The target is an ABC transporter Uup C-terminal domain-containing protein from Anaerolineae.

Target sequence: MADKSSDSYDKVRLYRELVLKYEEIDAEIDALIMAVSGAPDKLSSTERDRYRELARRRDELQNEMRWLEQQLMGEDDPDKTE

Starting nanobody, numbered sequentially along the chain: QVQLQESGGGLVQAGGSLRLSCAASGYTSSILLMGWYRQAPGKEREFVAAIVGKSLTDYADSVKGRFTISRDNAKNTVYLQMNSLKPEDTAVYYCAAGVVGGIKYAYWGQGTQVTVSS

Backbone model:
Amino acid sequence: MADKSSDSYDKVRLYRELVLKYEEIDAEIDALIMAVSGAPDKLSSTERDRYRELARRRDELQNEMRWLEQQLMGEDDPDKTE
Amino acid sequence: QVQLQESGGGLVQAGGSLRLSCAASGYTSSILLMGWYRQAPGKEREFVAAIVGKSLTDYADSVKGRFTISRDNAKNTVYLQMNSLKPEDTAVYYCAAGVVGGIKYAYWGQGTQVTVSS
């Protein structure tokens, strides 16, 4: 019920770090796709496996970020000291 | 889906102040976090300050006590009040937004130059 306010600041820091990690993975996926989009359907089996791994990691980050988003939205209430 | 426009950069003497602004447009109701990063020539981009909602703030140690992030009542504009500026604060300052519920989680502005002369 009563969570400590220091947890809120730790969650802000974690969330901003995960946003950057997500962007990093998303940029790697884009780079992989761009390397073959000028020549359609040329992903090798290795590149396809890499794409699947990156997509799985992105989904895992998204789940953690979604949880943090809900926590942070709830902690933006007036009980927090300004 | 979110666009960010920075303003307020410029040349200032050491010890002076500047106030940066970042206006968000597009699907702004999806923005949870807004913040500032900076990049000096030849260096990696570094975190400066972030705000969630109206009052949950985080600062890099190097700017704590000198810089203040704030957000307007509509939550579409954030400000960075920079006081007691030093030459090492010279950088391009980028506004960033973290959004909820979309495919893309981060949006960046094009940056505004801050130059602090001695």
């Amino acid at each position: 019920m009563a969570d400590k306010s220091s947890d809120s600041y730790d969650k802000v820091r974690l969330y901003r770090e995960l946003v950057l990690k997500y962007e990093e993975i998303d940029a790697e996926i884009d780079a992989l796709i761009m390397a073959v989009s000028g020549a359609p359907d040329k992903l090798s089996s290795t590149e396809r496996d890499r794409y699947r791994e990156l997509a799985r990691r992105r989904d895992e980050l998204q789940n953690e970020m979604r949880w943090l988003e809900q926590q942070l939205m709830g902690e933006d209430d007036p009980d927090k000291t300004e | 889906q979110v666009q960010l426009q920075e303003s307020g950069g410029g040349l200032v003497q050491a010890g002076g102040s500047l106030r940066l602004s970042c206006a968000a447009s597009g699907y702004t109701s999806s923005i949870l976090l807004m913040g500032w990063y900076r990049q000096a020539p030849g260096k990696e981009r570094e975190f400066v300050a972030a705000i969630v909602g109206k009052s949950l703030t985080d600062y890099a140690d190097s700017v704590k006590g000198r810089f203040t992030i704030s957000r307007d009542n509509a939550k579409n504009t954030v400000y960075l009040q920079m006081n007691s500026l030093k030459p090492e604060d010279t950088a391009v300052y980028y506004c960033a937004a973290g959004v909820v519920g979309g495919i893309k989680y981060a949006y960046w502005g094009q940056g505004t130059q801050v130059t602090v002369s001695s």

All structures and binding outcomes here are predictions, with no measured affinities behind them.

## Position 99

What does Val99Ile do in the nanobody's CDR3 loop?

Predicted binding is reduced, so the starting sequence remains the working design. Val99 only grazes the target's Tyr15 and Glu69, and the mutant has no reliable modelled pose. Such faint contacts do not explain why one extra carbon matters.

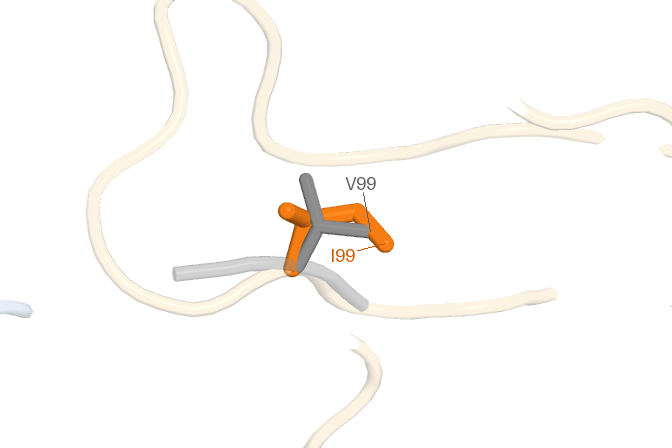
Val99Ile, with no target residue near enough to draw; close-ups show old side chains in gray, new ones in orange and target residues in blue. These views use one predicted model apiece and draw its polar contacts as dashes; the text follows the consensus of the predictions, so the two can differ.

## CDR2 and CDR3 together

How do Ser55Val, Val100Ile, Ile103Thr and Tyr105Val fare as a set?

Predicted affinity rises, and this mutant becomes the working design. In CDR2, Val55 rests on the target's Pro78, whereas serine skimmed Tyr9. In CDR3, position 100 moves from target Glu69 to the more hydrophobic Met73, and position 103 loses its backbone hydrogen bond to Tyr22. Val105 gives up tyrosine's hydrogen bond to target Gln62 but still packs against Tyr22, Gln62 and Met65, adding Arg66.

Framework Tyr37 also gains a hydrogen bond to the target's Arg16 backbone. Better hydrophobic packing may outweigh the lost bonds, but no single mutation can take the credit.

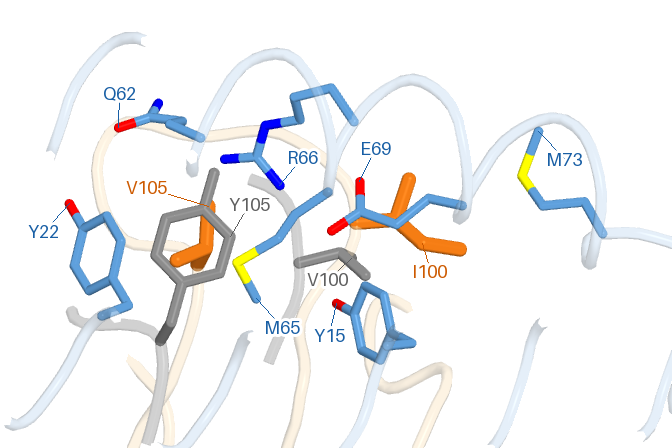
Tyr105Val and Val100Ile beside target Tyr22, Gln62, Met65, Arg66, Glu69 and Met73.

## All three loops

What follows from Leu32Lys, Ala50Tyr, Thr57Ser and Ile100Trp?

Predicted binding is sharply reduced, and no dependable pose emerges. In the working design, CDR1's Leu32 lies against target Glu69 and Leu72, and Ile100 against Met73, while Ala50 and Thr57 make only glancing contacts. A charge on hydrophobic surface or crowding by the new rings could be responsible.

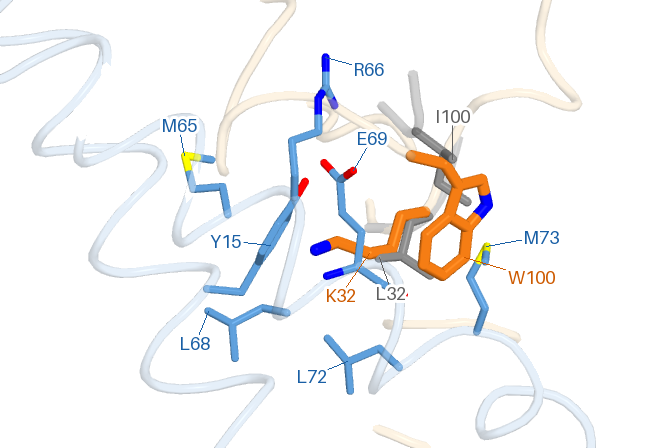
Leu32Lys and Ile100Trp overlaid on the earlier pose, near target Tyr15, Glu69, Leu72 and Met73.

## Charge at position 58

What happens with Asp58Lys in CDR2?

Predicted affinity falls steeply. Asp58 forms salt bridges with the target's Arg13 and Arg16, and the mutant cannot be placed with confidence. Lysine presumably turns that attraction into repulsion by bringing a positive charge to two arginines.

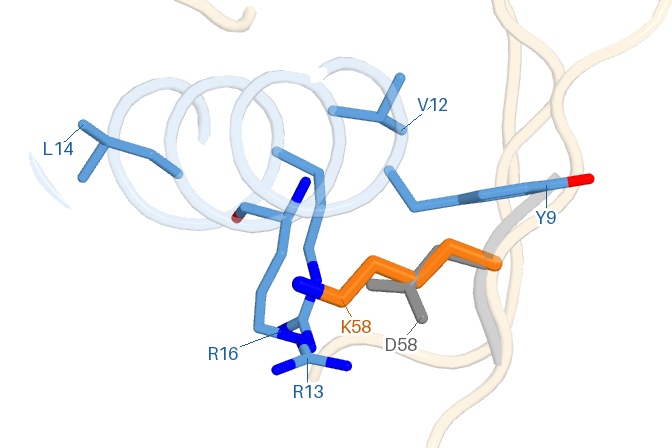
Asp58Lys overlaid on the earlier pose, near target Arg13 and Arg16.

## Tryptophan at 105

How does Val105Trp affect CDR3?

It is computed to be strongly unfavorable. Val105 sits among the target's Tyr22, Gln62, Met65 and Arg66, whereas the mutant has no trustworthy pose. The starting tyrosine fits here, so rings are not excluded, but tryptophan's broader double ring may be hard to accommodate.

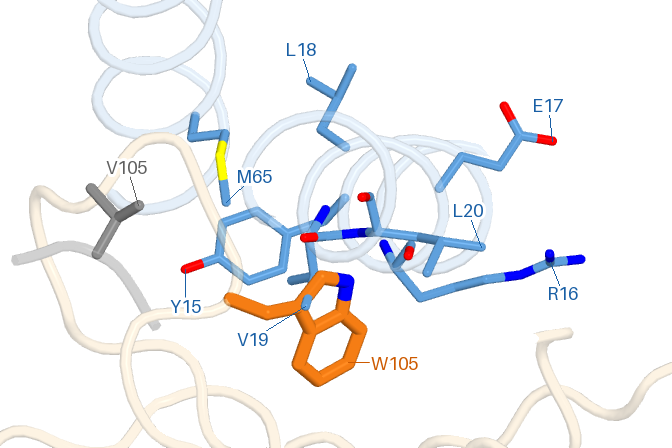
Val105Trp overlaid on the earlier pose, with target Tyr15, Val19 and Met65 among the residues drawn.

## Leucine at 105

And what about Val105Leu?

Predicted binding is improved, and Leu105 enters the working design. It keeps valine's contacts with target Gln62, Met65 and Arg66 but leaves Tyr22. The binder's Leu32 picks up target Tyr15, while Val99 and Gly101 lose backbone hydrogen bonds to target Arg66. Leucine's longer, flexible side chain may fit better, though the contacts alone do not explain the gain.

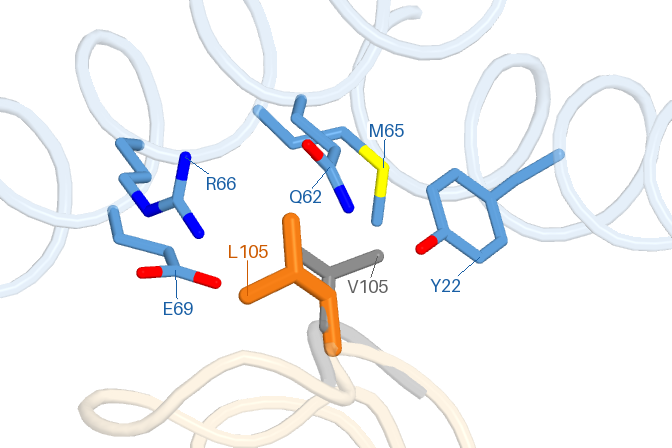
Val105Leu near target Tyr22, Gln62, Met65, Arg66 and Glu69.

## Position 100

What is the effect of Ile100Val, a return to the starting residue?

Predicted binding is essentially unchanged, and Ile100 stays. Both side chains pack against the target's Glu69 and Met73, which suggests that either branched hydrophobic residue covers this patch adequately.

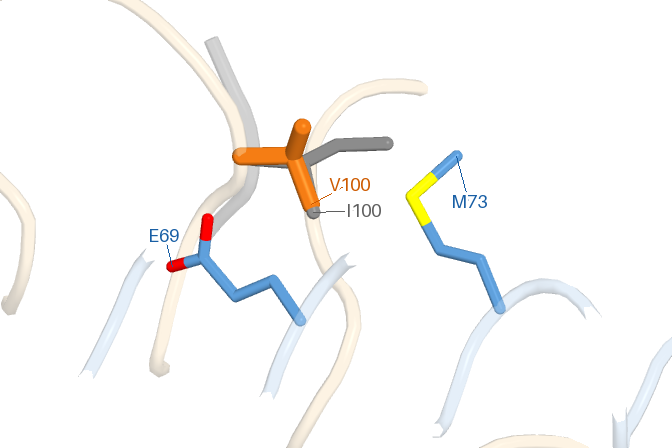
Ile100Val beside target Glu69 and Met73.

## Position 52

How does CDR2 respond to Val52His?

Predicted affinity drops a long way. Val52 packs against the target's Val12, whereas histidine lies against Leu72 and Asp76 and hydrogen bonds to the Leu72 backbone. CDR1 contacts change too: Leu32 trades target Tyr15 for Met73, and Leu33 trades Arg16 for Val12. The new bond apparently cannot repay the loss of a snug hydrophobic pairing.

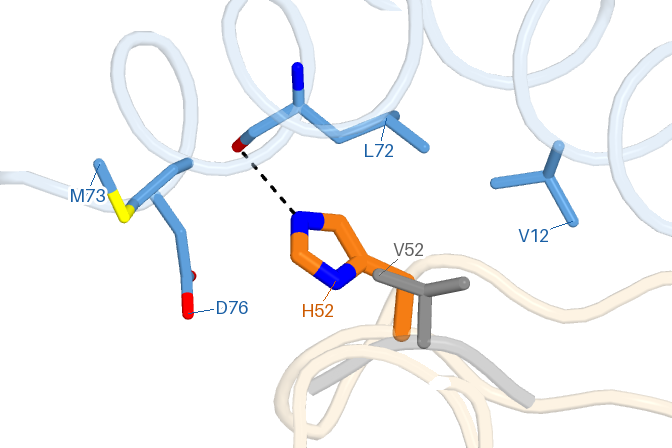
Val52His with target Val12, Leu72, Met73 and Asp76.

## Phenylalanine at 105

Where does Leu105Phe lead?

Predicted binding is greatly reduced, with no credible pose to replace leucine's packing on target Gln62, Met65 and Arg66. Size alone is an unlikely reason, because the starting design accommodates tyrosine. Phenylalanine may combine the demands of a rigid ring with the lack of tyrosine's hydrogen bond to Gln62.

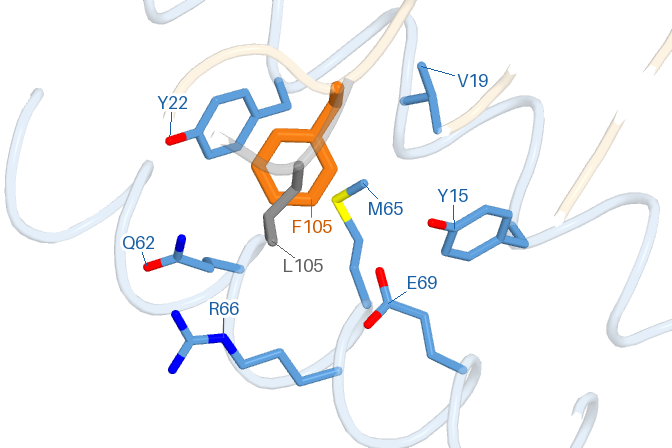
Leu105Phe among target Tyr22, Gln62, Met65 and Arg66.

## Position 56

What comes of Leu56Val in CDR2?

The mutation is computed to be unfavorable. Leu56 spans the target's Ser8, Tyr9 and Val12, but valine reaches only Val12. The binder's Asp58 gains a hydrogen bond to target Tyr9 and stops packing against Arg13. The shorter side chain probably leaves too much of this helix uncovered.

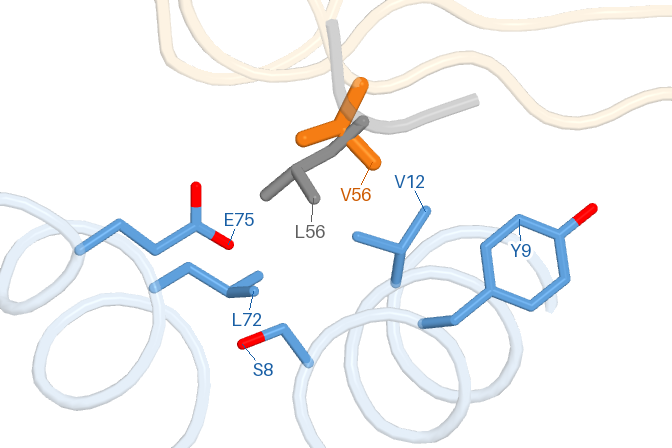
Leu56Val near target Ser8, Tyr9 and Val12.

## Position 98

What does Gly98Phe do in CDR3?

Predicted affinity rises, and Phe98 joins the working design. Glycine hardly meets the target's Tyr15, while the new ring packs against Tyr15, Arg16, Val19 and Leu20. The pose shifts: the backbones of binder Leu105 and Ala106 now hydrogen bond to target Glu23, and Leu105 reaches Tyr22. In exchange, binder Tyr37 loses its hold on target Arg16 and Val19, and Leu33 leaves Arg16. The ring likely buries a largely hydrophobic patch that glycine, lacking a side chain, cannot cover.

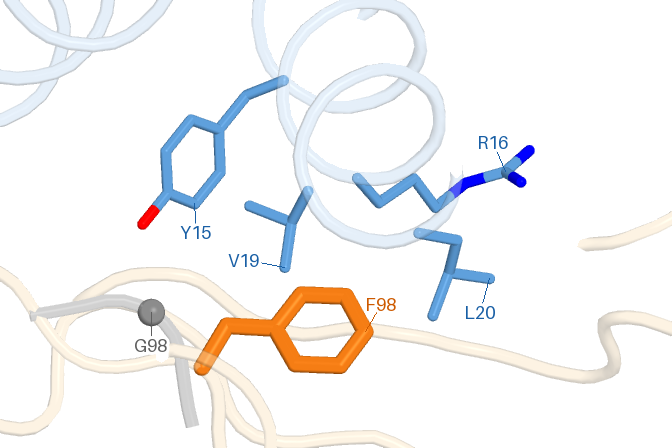
Gly98Phe against target Tyr15, Arg16, Val19 and Leu20.

## Position 104

How does Lys104Arg compare?

Predicted affinity stays about level, so Lys104 is retained. Either CDR3 side chain merely brushes the target's Glu23. Exchanging one positive residue for another seems to matter little at so loose a contact.

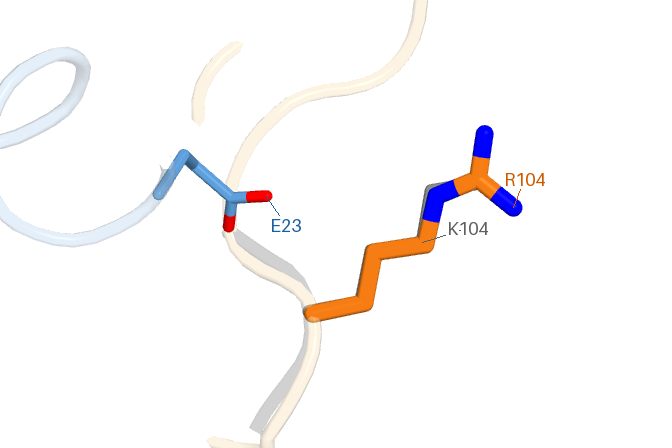
Lys104Arg near target Glu23.

## Position 106

What results from Ala106His in CDR3?

It is computed to be highly unfavorable. Ala106 both packs against the target's Glu23 and hydrogen bonds to it through the backbone. Histidine keeps the packing but loses the bond, perhaps because its bulk holds the backbone away.

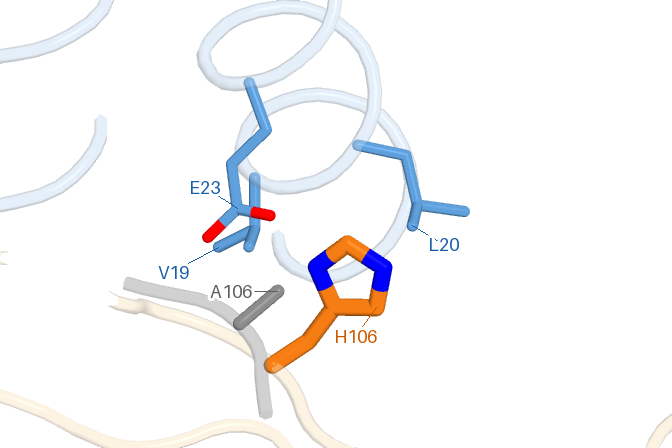
Ala106His beside target Val19, Leu20 and Glu23.

## Along CDR3

How do Phe98Asp, Val99Ile, Gly102Ile and Thr103Val work together?

Predicted binding is severely reduced, leaving no reliable pose. The other three positions have little or no target contact, but Phe98 covers the patch around the target's Val19 and Leu20, which should suit a charged aspartate poorly. Val99Ile is also computed to be unfavorable alone in the starting design, so the cause may be shared.

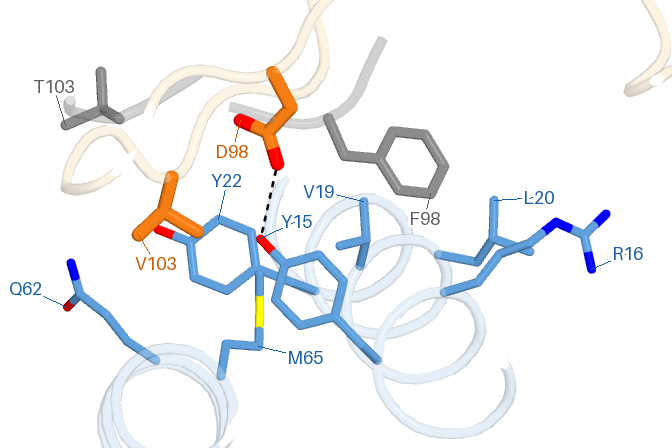
Phe98Asp and Thr103Val near target Tyr15, Arg16, Val19, Leu20 and Tyr22.

## Histidine, proline and tyrosine

What do Phe98His, Val99Pro, Lys104Arg and Leu105Tyr do to CDR3?

Predicted affinity falls. His98 retains only target Val19 from phenylalanine's patch, Pro99 has no lasting contact, and Arg104 just skims Glu23 and Asp30. Tyr105 hydrogen bonds to target Gln62, but its backbone lacks leucine's bond to Glu23. Thinner packing at 98 is a plausible cause, though it is not tested alone.

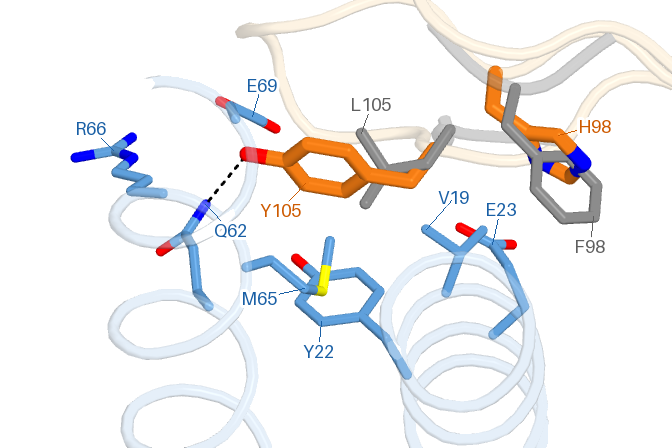
Leu105Tyr and Phe98His near target Val19, Tyr22, Glu23, Gln62 and Met65.

## A related combination

What if Phe98His, Val99Pro and Leu105Tyr come with Ile100Val instead?

Predicted binding is again reduced relative to the working design. Val100 keeps isoleucine's contacts with target Glu69 and Met73. As before, His98 holds only target Val19, and position 105 trades its Glu23 bond for one to Gln62. Since Ile100Val and Lys104Arg each make little difference alone, the three shared mutations are the likelier cause.

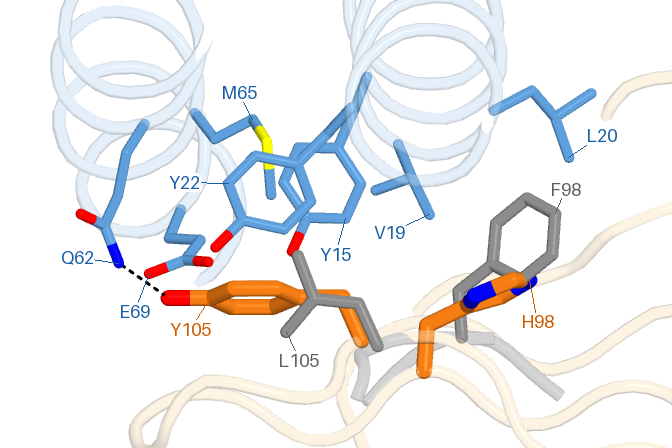
Leu105Tyr and Phe98His near target Tyr15, Val19, Leu20, Tyr22, Gln62 and Met65.

## Charge at position 99

What is the outcome of Val99Asp?

Predicted affinity falls sharply, and the pose becomes uncertain. Val99 has only faint contact with the target's Tyr15 and Glu69. Aspartate might be repelled by Glu69, but uncharged isoleucine also lowers predicted binding, so valine may matter for the shape of the loop.

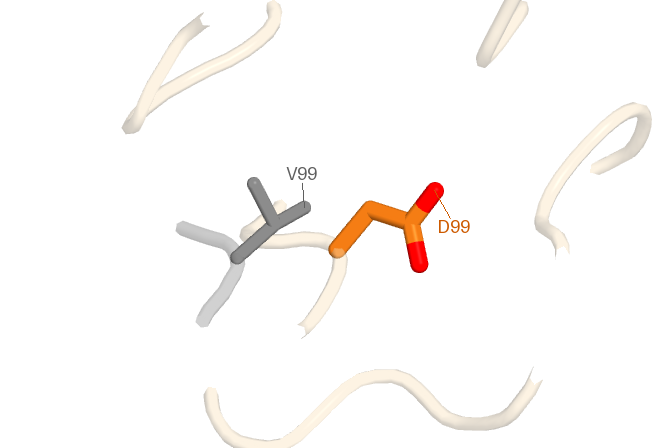
Val99Asp overlaid on the earlier pose, with no target residue near enough to draw.

## CDR2 and position 104

How do Val52Thr, Lys54Val, Asp58Asn and Lys104Ser fare?

The set is computed to be very unfavorable, with no dependable pose. In the working design, Val52 packs on target Val12, the Lys54 backbone hydrogen bonds to Asp76, and Asp58 pairs with Arg16, while Lys104 is peripheral. Asparagine cannot form that salt bridge and threonine makes a hydrophobic contact more polar, so either could contribute.

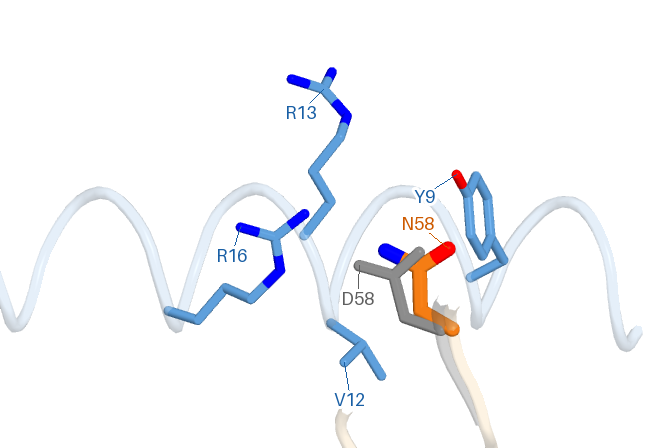
Asp58Asn overlaid on the earlier pose, near target Tyr9, Val12, Arg13 and Arg16.

## Across the loops

What happens with Leu32Arg, Asp58Thr, Thr103Lys and Leu105Trp?

Predicted binding is heavily reduced, and the mutant cannot be reliably placed. Arginine replaces a leucine nestled against target Tyr15, Glu69 and Leu72, and Thr58 lacks the charge to pair with target Arg16. Tryptophan at 105 is already computed to be unfavorable alone in an earlier design, while Thr103 has little contact to lose. The individual effects cannot be separated.

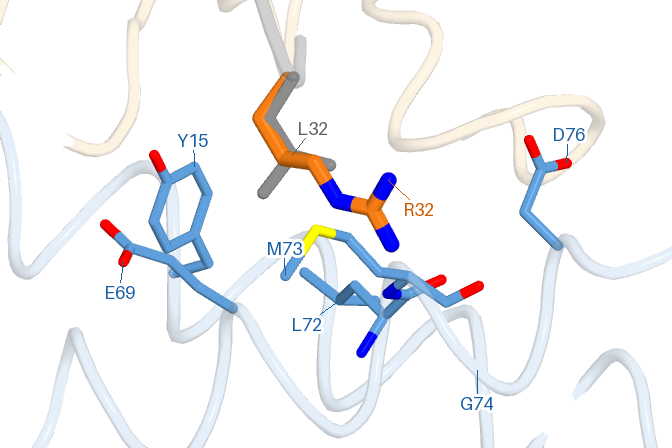
Leu32Arg overlaid on the earlier pose, near target Tyr15, Glu69, Leu72 and Met73.

## What does this target want from a binder?

The best design carries Ser55Val, Gly98Phe, Val100Ile, Ile103Thr and Tyr105Leu. Its predicted binding is greatly improved over the start, though the modelled interface is only moderately certain.

Final sequence: QVQLQESGGGLVQAGGSLRLSCAASGYTSSILLMGWYRQAPGKEREFVAAIVGKVLTDYADSVKGRFTISRDNAKNTVYLQMNSLKPEDTAVYYCAAFVIGGTKLAYWGQGTQVTVSS

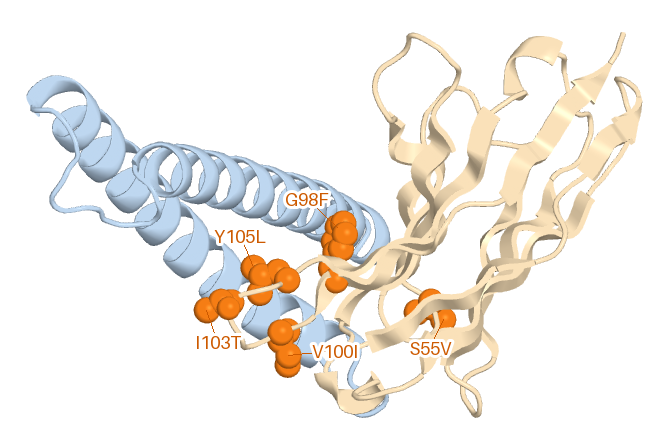
The final complex, with the target pale blue, the binder pale orange and side chains that differ from the start as orange spheres.

The predictions favor hydrophobic cover of the target's helices. That means phenylalanine at binder position 98 over Tyr15, Arg16, Val19 and Leu20, leucine at 105 against Tyr22 and Met65, and isoleucine or valine at 100 on Glu69 and Met73. They also favor keeping the binder's Val52 against target Val12, along with its Leu56 and Val99. Binder Leu32 and Leu33 meet target Tyr15, and framework Tyr37, Phe47 and Trp108 add packing on target Arg16 and Leu20.

The modelled polar anchors are binder Asp58 with target Arg16, the Lys54 backbone with target Asp76, and the backbones of 105 and 106 with target Glu23, where small Ala106 is preferred. The predictions argue against a positive charge at 58, histidine at 52 or 106, phenylalanine or tryptophan at 105, and isoleucine or aspartate at 99. Charges at 32 or 98 also look unfavorable, though they appear only in combination with other mutations.